Researcher: The target is UPF0102 protein Cag_1992 from Chlorobium chlorochromatii: MNPPNSTCELGRQGEALAATYLQNEGYQILERNYRFRHNEIDLIALDGSTLCFVEVKARLSNKAGSPLDAVTVAKQREIIRAAQAYLTFSGQECDCRFDVIGVNVHAMHEARISSFTIEHIKDAFWVEQ

The starting antibody Fv, numbered sequentially along each chain, is: VH: QVQLVQSGAEVKKPGASVKVSCKASGYTFNSFPINWMRQAPGQGLEWMGWILLHNGKATYADKFQGRVTFTLDTSISTAYMELSRLRSDDTAVYYCAREGQDEEDPSLKKAIWGQGTLVTVSS VL: DVVMTQSPLSLPVTLGQPASISCRSSQSLLKSNGFNALHWYLQKPGQSPQLLIYLASYRGSGVPDRFSGSGSGTDFTLKISRVEAEDVGVYYCMQNLQKPFTFGQGTKLEIK

In silico complex, binder last:
Amino acid sequence: MNPPNSTCELGRQGEALAATYLQNEGYQILERNYRFRHNEIDLIALDGSTLCFVEVKARLSNKAGSPLDAVTVAKQREIIRAAQAYLTFSGQECDCRFDVIGVNVHAMHEARISSFTIEHIKDAFWVEQ
Amino acid sequence: QVQLVQSGAEVKKPGASVKVSCKASGYTFNSFPINWMRQAPGQGLEWMGWILLHNGKATYADKFQGRVTFTLDTSISTAYMELSRLRSDDTAVYYCAREGQDEEDPSLKKAIWGQGTLVTVSS
Amino acid sequence: DVVMTQSPLSLPVTLGQPASISCRSSQSLLKSNGFNALHWYLQKPGQSPQLLIYLASYRGSGVPDRFSGSGSGTDFTLKISRVEAEDVGVYYCMQNLQKPFTFGQGTKLEIK
Repeated sequence: MNPPNSTCELGRQGEALAATYLQNEGYQILERNYRFRHNEIDLIALDGSTLCFVEVKARLSNKAGSPLDAVTVAKQREIIRAAQAYLTFSGQECDCRFDVIGVNVHAMHEARISSFTIEHIKDAFWVEQ
Repeated sequence: QVQLVQSGAEVKKPGASVKVSCKASGYTFNSFPINWMRQAPGQGLEWMGWILLHNGKATYADKFQGRVTFTLDTSISTAYMELSRLRSDDTAVYYCAREGQDEEDPSLKKAIWGQGTLVTVSS
Repeated sequence: DVVMTQSPLSLPVTLGQPASISCRSSQSLLKSNGFNALHWYLQKPGQSPQLLIYLASYRGSGVPDRFSGSGSGTDFTLKISRVEAEDVGVYYCMQNLQKPFTFGQGTKLEIK
């Protein structure tokens, strides 16, 4: 497999960095790249007794604007739909939260991210009644 | 590719206990719970309860509370169901199963049932 | 407990003809999020149950499109547009909304 030095590969590396960040913060990763039909959630993790559904945004730019701004209302609905399907079978009866993690990439070395910052927006969006 | 393989058939006397194993292969034990069901001969399916894999917390159907115990040995990817104080009406095929939505890609299949374990309780 | 009632319990069908199985629950299975916690399984002779339809209307992996699920709330239907010999077995509906999770009595489909 020859992954391109592109947005797709940047996204995969960003998700791995976000997962490592969450584990270092004491989260337990339950799923990576969970799918329900056309809907995908990048990470599903436990923050103690809180179940977190996480969208990861990786970019080769400075920190202009919130990573939440890159998650459209349509994308939020897709993430919520996938989370609702997950909850039907997962046995998780804890409080839920939807997070966005921005991975701001500052440098690459041999096609790998070598310098970055994390912006973790907890409770970034929610299900409306 | 992804399987749940159960231990073999058992014959027990009333009052004994039985322990059925359910070994996962081709995937890691850390997302959806393992359910236990049984099916008496010629009868329908009955849910006995489940066990959450990330913390080992079990939930039992009220009918079995106090007689059944679910456990995990994550080092060998195996779930166990132990049923005590057996009666003749406990004669059934016992299944472990992971429930879930399926994906079109069979390698990502979520819903998997073990092959079943016949437990016969007779005096 | 949520009682799941299937009809018919015995379903002899001529090859190539449609079949329909009803499942009724004693309580609504419709979650506030719009999903129904109702699933269909097929147990072929001598085999473990296998998932056929999940969340009332989504086909499981490898399930032919001649199988369809419909319904909401308390009334659900499984349809087979053209029955084939491989469809023989016992069909169960199951709810996982409320513990204990419960199954219908089963519908035995046979070729007559």

Modeller: All structures and effects on binding here are computed, not measured.

Researcher: What does leucine in place of heavy Glu103 do?

Modeller: It probably ranks worse than the starting design, which remains our reference. Glutamate rests against target Arg35, and leucine also reaches Tyr34 and Phe36. However, hydrogen bonds from heavy Ser31 to target Glu31 and heavy His54 to target Gln92 disappear, perhaps outweighing that packing.

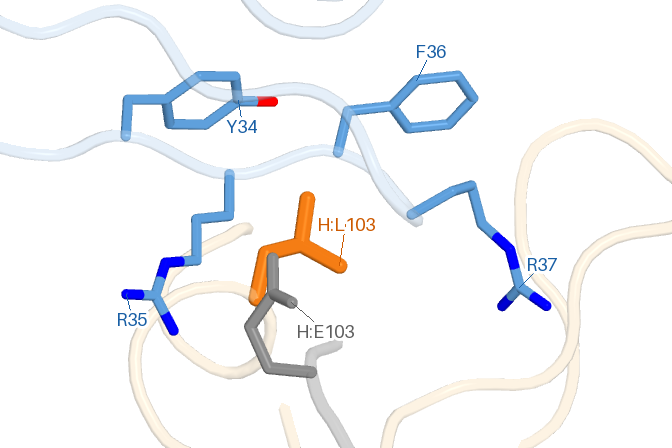
Leucine in place of heavy Glu103 near target Tyr34, Arg35 and Phe36, with the old side chain gray, the new orange and the target blue. Dashes in these pictures mark polar contacts in a single prediction; the text goes by what most predictions agree on, which may be fewer bonds.

Researcher: And tyrosine in place of heavy His54?

Modeller: That variant ranks worse. Tyrosine keeps histidine's contacts with target Leu46 and Gln92 but leaves Leu30. Heavy Gln101 also loses target Tyr34, and heavy Asp102 approaches target Glu31, where like charges may repel.

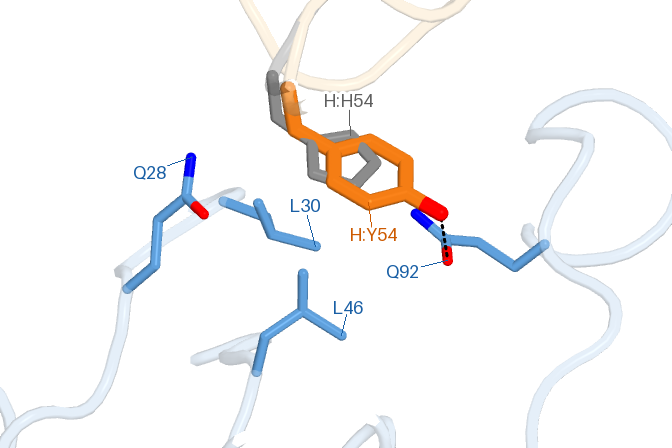
Tyrosine in place of heavy His54, with target Leu30, Leu46 and Gln92.

Researcher: What about methionine in place of heavy Phe32?

Modeller: The predicted effect is neutral. Methionine gives up the ring's contact with target Tyr34 but still lies against Tyr86, Phe89 and Ser90, so a flexible hydrophobic chain seems adequate.

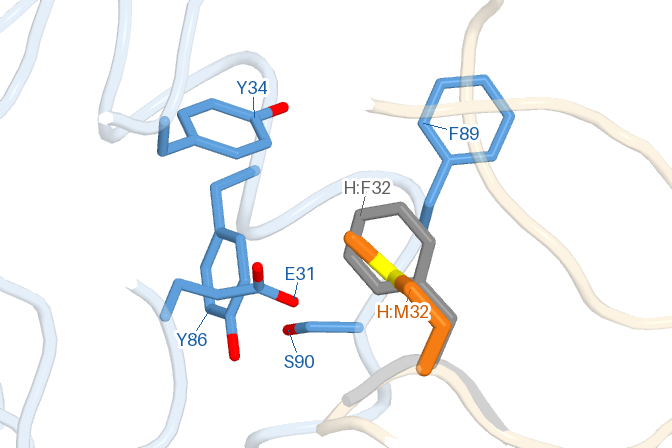
Methionine in place of heavy Phe32, with target Tyr34, Tyr86, Phe89 and Ser90.

Researcher: And aspartate in place of heavy Phe32?

Modeller: It ranks about level too. The ring's packing vanishes and the acid sits near target Glu31, but the binder shifts, bringing heavy Asn30 to target Ile29 and Leu30. Those contacts may compensate.

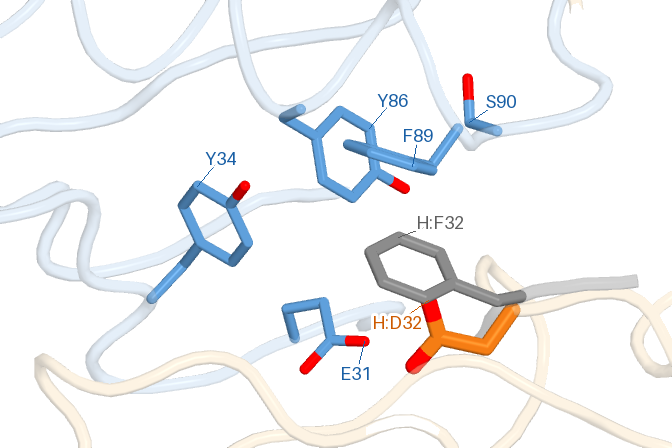
Aspartate in place of heavy Phe32, with target Glu31, Tyr34 and Tyr86.

Researcher: How does tyrosine in place of light Asn33 fare?

Modeller: The ranking hardly moves. Tyrosine stays against target Gln84 and reaches Val127, while the backbone hydrogen bond to target Arg81 goes, apparently an even trade.

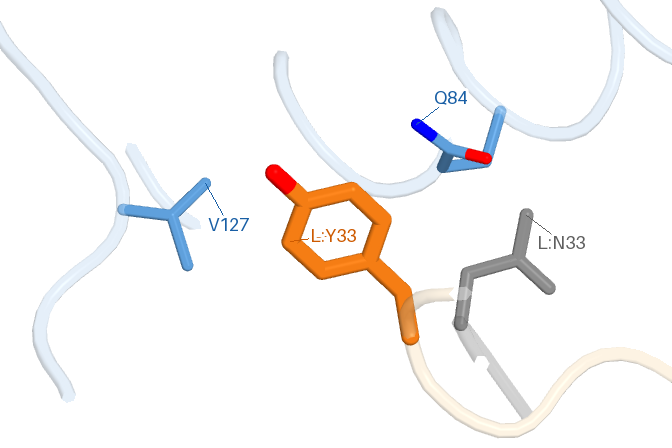
Tyrosine in place of light Asn33, with target Gln84 and Val127.

Researcher: What comes of glutamate in place of heavy Lys57?

Modeller: This variant ranks better and becomes the reference. Neither residue touches the target consistently, so direct contacts don't explain it. The pose changes, setting heavy Pro33 and Trp50 against target Gln92 and light Lys31 against target Thr88. The charge reversal may act indirectly.

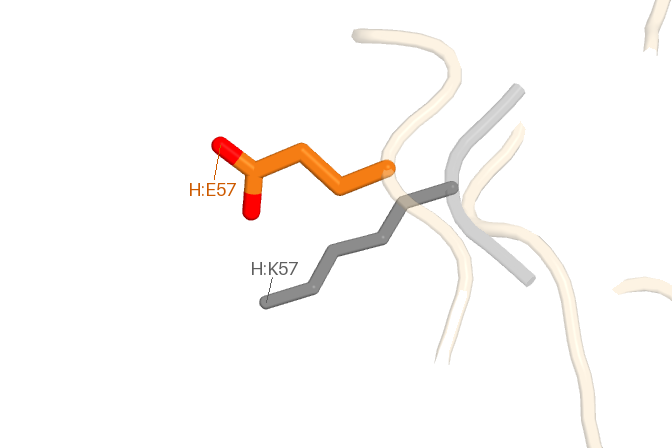
Glutamate in place of heavy Lys57, with no target residue close enough to draw.

Researcher: And glutamine in place of light Ala37?

Modeller: The predicted effect is strongly negative. Alanine only grazes target Thr88, whereas glutamine presses against it. The binder moves, and heavy Pro33 and Trp50 lose target Gln92, suggesting too little room for the longer side chain.

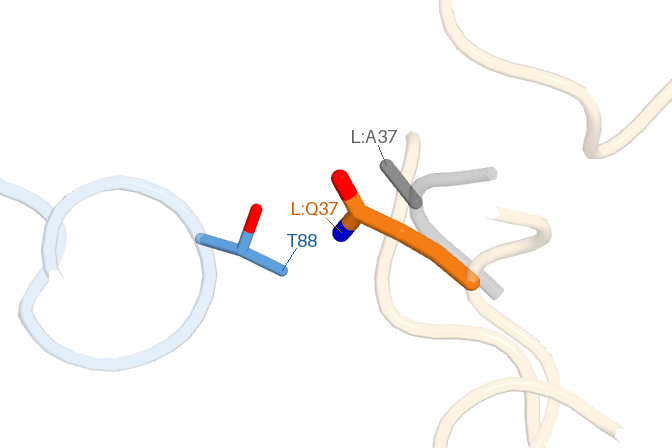
Glutamine in place of light Ala37, with target Thr88.

Researcher: What about arginine in place of heavy Gln101?

Modeller: It ranks alongside the reference and isn't kept. Glutamine hydrogen-bonds to target Glu31 and leans on Tyr34. Arginine instead forms a salt bridge with that glutamate and bonds to the target backbone at Arg32 and Asn33. The cost of shedding water may offset these polar gains.

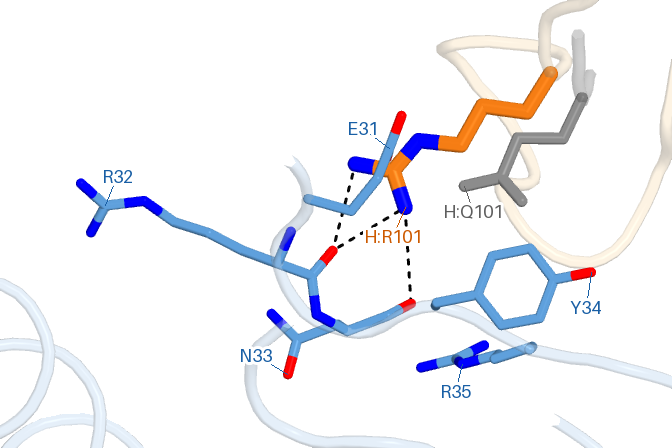
Arginine in place of heavy Gln101, with target Glu31, Arg32, Asn33 and Tyr34.

Researcher: Suppose the light chain takes asparagine in place of Tyr54, glutamine in place of Tyr58 and serine in place of Asn96.

Modeller: That ranks far worse. In the reference, the tyrosines cover target Phe36, Arg37 and Phe89, and light Asn96 bonds to the target backbone at Thr88 and Phe89. The variant cannot be placed reliably, so its contacts are unknown. Lost aromatic packing is a plausible cause, but no edit can be singled out.

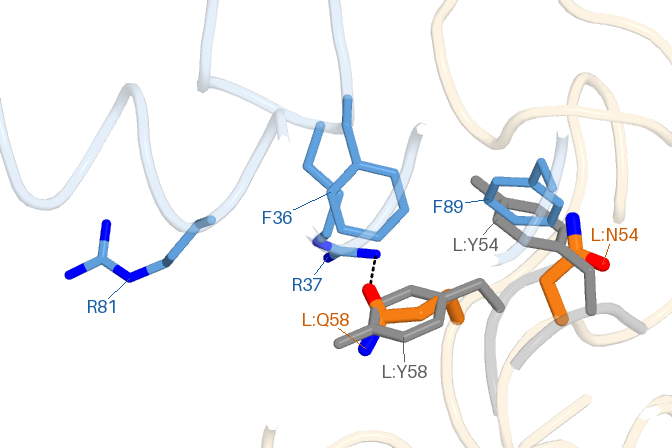
Asparagine in place of light Tyr54 and glutamine in place of light Tyr58, with target Phe36, Arg37 and Phe89.

Researcher: What about valine in place of heavy Lys109, serine in place of light Lys31 and threonine in place of light Asn33?

Modeller: Their predicted effect is probably negative. Heavy Lys109 lies against target Tyr34 and Phe89 and bonds to the backbone of Arg35, while light Lys31 meets target Thr88. In the shifted pose, neither shorter replacement holds a contact. Threonine keeps target Gln84 but loses the bonds to Arg81 and Thr88. Any of these losses could matter.

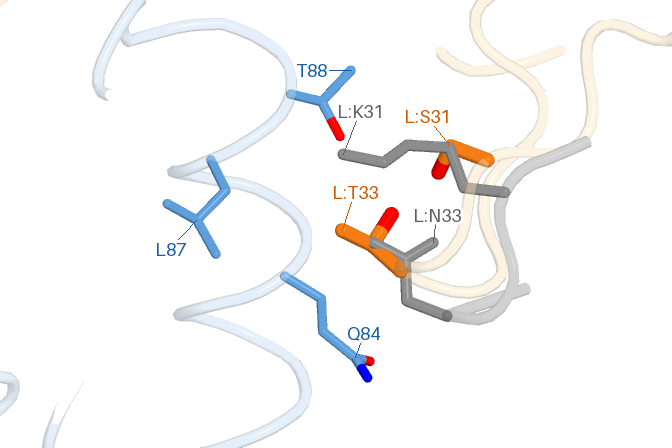
Serine in place of light Lys31 and threonine in place of light Asn33, with target Gln84 and Thr88.

Researcher: And glutamine in place of heavy Lys109, alone?

Modeller: It probably ranks worse. Glutamine retains none of lysine's contacts with target Tyr34, Arg35 and Phe89, and the binder shifts. Lysine's long chain and charged tip may help hold this pose.

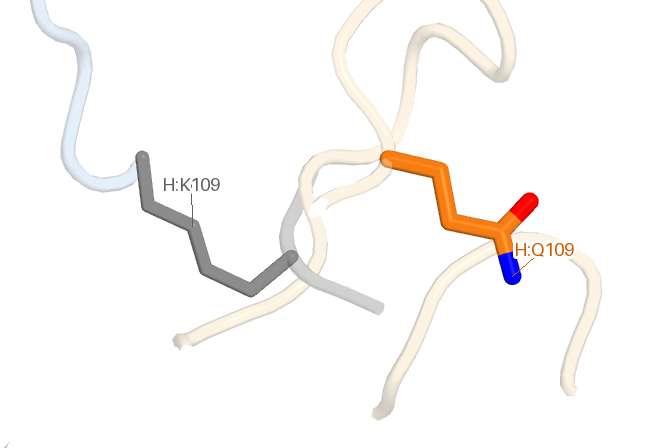
Glutamine in place of heavy Lys109, with the old binder overlaid on the new pose and no target residue close enough to draw.

Researcher: What if the heavy chain has isoleucine in place of Leu52, arginine in place of Gln101 and methionine in place of Ala111?

Modeller: The predicted effect is positive, and all three enter the reference. Isoleucine drops leucine's faint contact with target Gln92, and arginine again pairs with target Glu31. Methionine reaches target Phe89, where alanine makes no lasting contact. Since arginine alone is neutral, the added hydrophobic packing is a tempting explanation, but neither methionine nor isoleucine is tested separately.

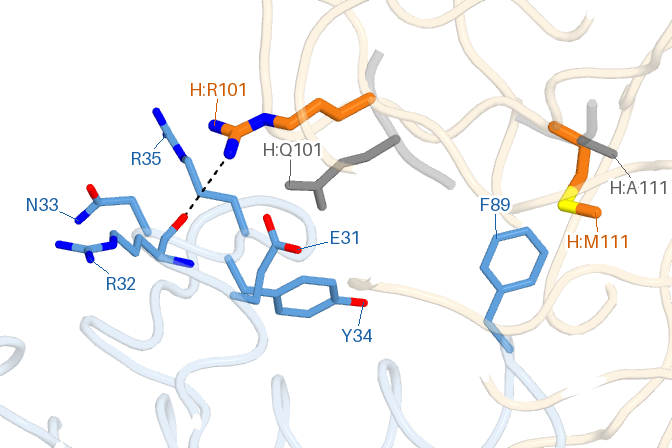
Arginine in place of heavy Gln101 and methionine in place of heavy Ala111, with target Glu31, Arg32 and Phe89.

Researcher: How about tryptophan in place of heavy His54?

Modeller: The ranking is essentially unchanged, so histidine stays. Both rings cover target Leu30 and Leu46. Tryptophan adds target Gln92, but heavy Lys109 loses a hydrogen bond to target Tyr34, possibly cancelling the gain.

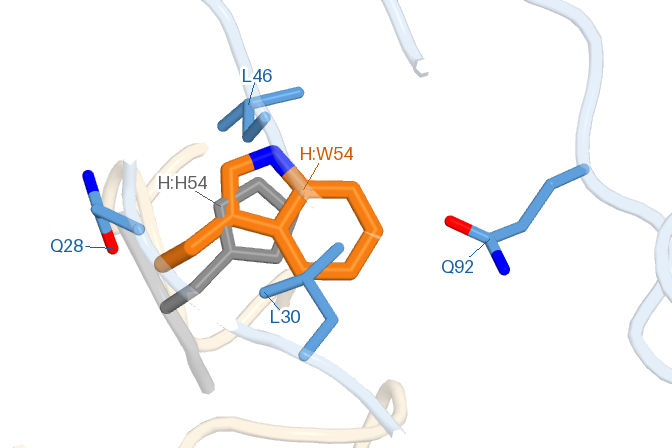
Tryptophan in place of heavy His54, with target Leu30, Leu46 and Gln92.

Researcher: And on the heavy chain, leucine in place of Phe32, tyrosine in place of Glu99 and glutamine in place of Lys109?

Modeller: Together their predicted effect is neutral, and the reference stands. Leucine loses target Glu31 and only brushes Tyr86. Tyrosine meets that ring while keeping glutamate's contact with target Phe89. Glutamine now packs against target Tyr34 and Phe89, though without lysine's hydrogen bonds. Gains may mask losses.

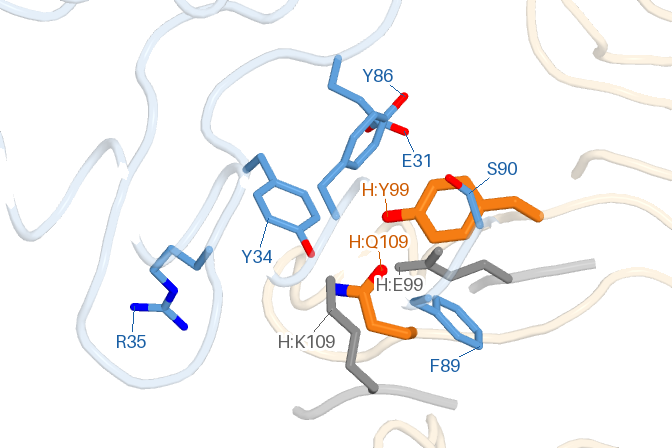
Tyrosine in place of heavy Glu99 and glutamine in place of heavy Lys109, with target Tyr34, Tyr86 and Phe89.

Researcher: What of threonine in place of heavy Ser31, threonine in place of heavy Ser107 and leucine in place of heavy Lys109?

Modeller: The combination ranks worse. Heavy position 31 loses its hydrogen bonds to target Leu30 and Glu31, heavy Thr107 keeps target Arg35 but not Arg37, and leucine retains only target Phe89. The heavy Arg101 salt bridge also breaks. The thinner polar network may be responsible, though the edits' shares are unknown.

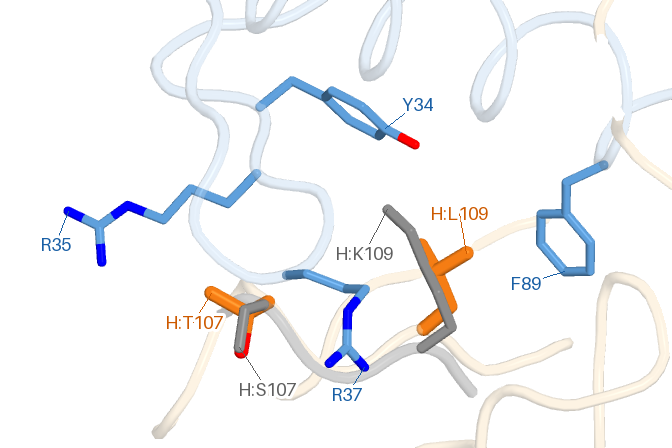
Threonine in place of heavy Ser107 and leucine in place of heavy Lys109, with target Arg35, Arg37 and Phe89.

Researcher: And phenylalanine in place of heavy Glu99?

Modeller: It ranks slightly better and becomes the reference. Glutamate rests on target Phe89, whereas the ring merely skims Phe89 and Ser90, so its own contacts don't explain the gain. The benefit may come through neighbours: heavy Phe32 gains target Tyr34 and Ser90, and the heavy Gly100 backbone bonds to target Tyr34.

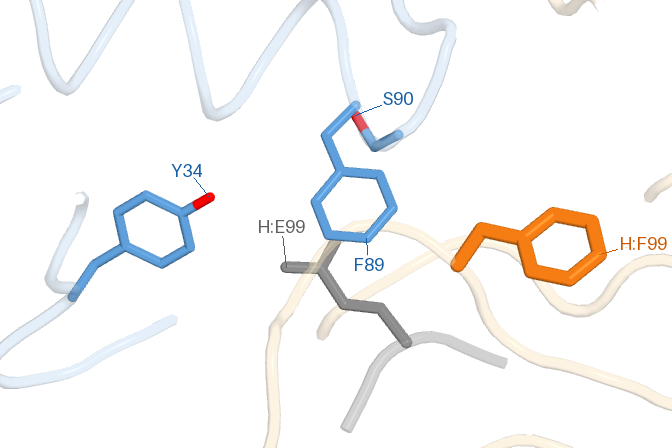
Phenylalanine in place of heavy Glu99, with target Tyr34, Phe89 and Ser90.

Researcher: Which design is best overall?

Modeller: That one, which ranks far better than the start. It carries heavy Ile52, Glu57, Phe99, Arg101 and Met111: VH: QVQLVQSGAEVKKPGASVKVSCKASGYTFNSFPINWMRQAPGQGLEWMGWIILHNGEATYADKFQGRVTFTLDTSISTAYMELSRLRSDDTAVYYCARFGRDEEDPSLKKMIWGQGTLVTVSS VL: DVVMTQSPLSLPVTLGQPASISCRSSQSLLKSNGFNALHWYLQKPGQSPQLLIYLASYRGSGVPDRFSGSGSGTDFTLKISRVEAEDVGVYYCMQNLQKPFTFGQGTKLEIK

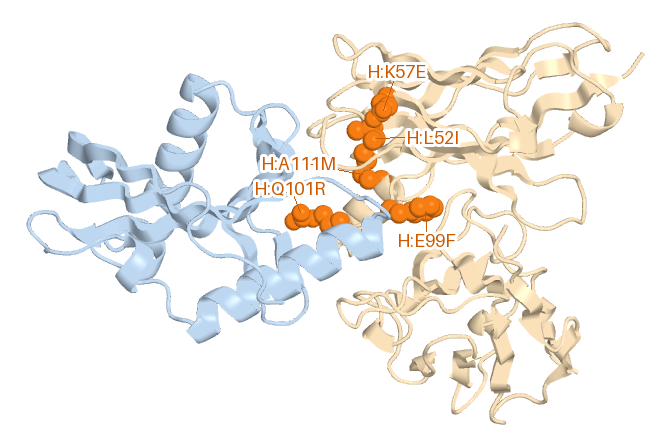
The final complex, with the target pale blue, the binder pale orange and the changed side chains as orange spheres.

Researcher: So what does this target want from a binder?

Modeller: The predictions favor aromatic and hydrophobic cover for target Phe36 and Phe89, supplied by light Phe35, Tyr54, Leu55 and Tyr58, with light Asn96 bonding to the nearby backbone. Target Glu31 takes a hydrogen bond from heavy Ser31 and a salt bridge from heavy Arg101. At heavy 54, histidine or tryptophan spans target Leu30 and Leu46, while heavy 32 tolerates quite different side chains.

They also favor glutamate at heavy 57, the heavy Ile52, Arg101 and Met111 combination and, slightly, phenylalanine at heavy 99. Lysine is the safer choice at heavy 109, although it is not among the final design's main contacts. They disfavor glutamine's bulk at light 37, tyrosine at heavy 54, probably leucine at heavy 103, and replacing light Tyr54, Tyr58 and Asn96 together with smaller polar residues.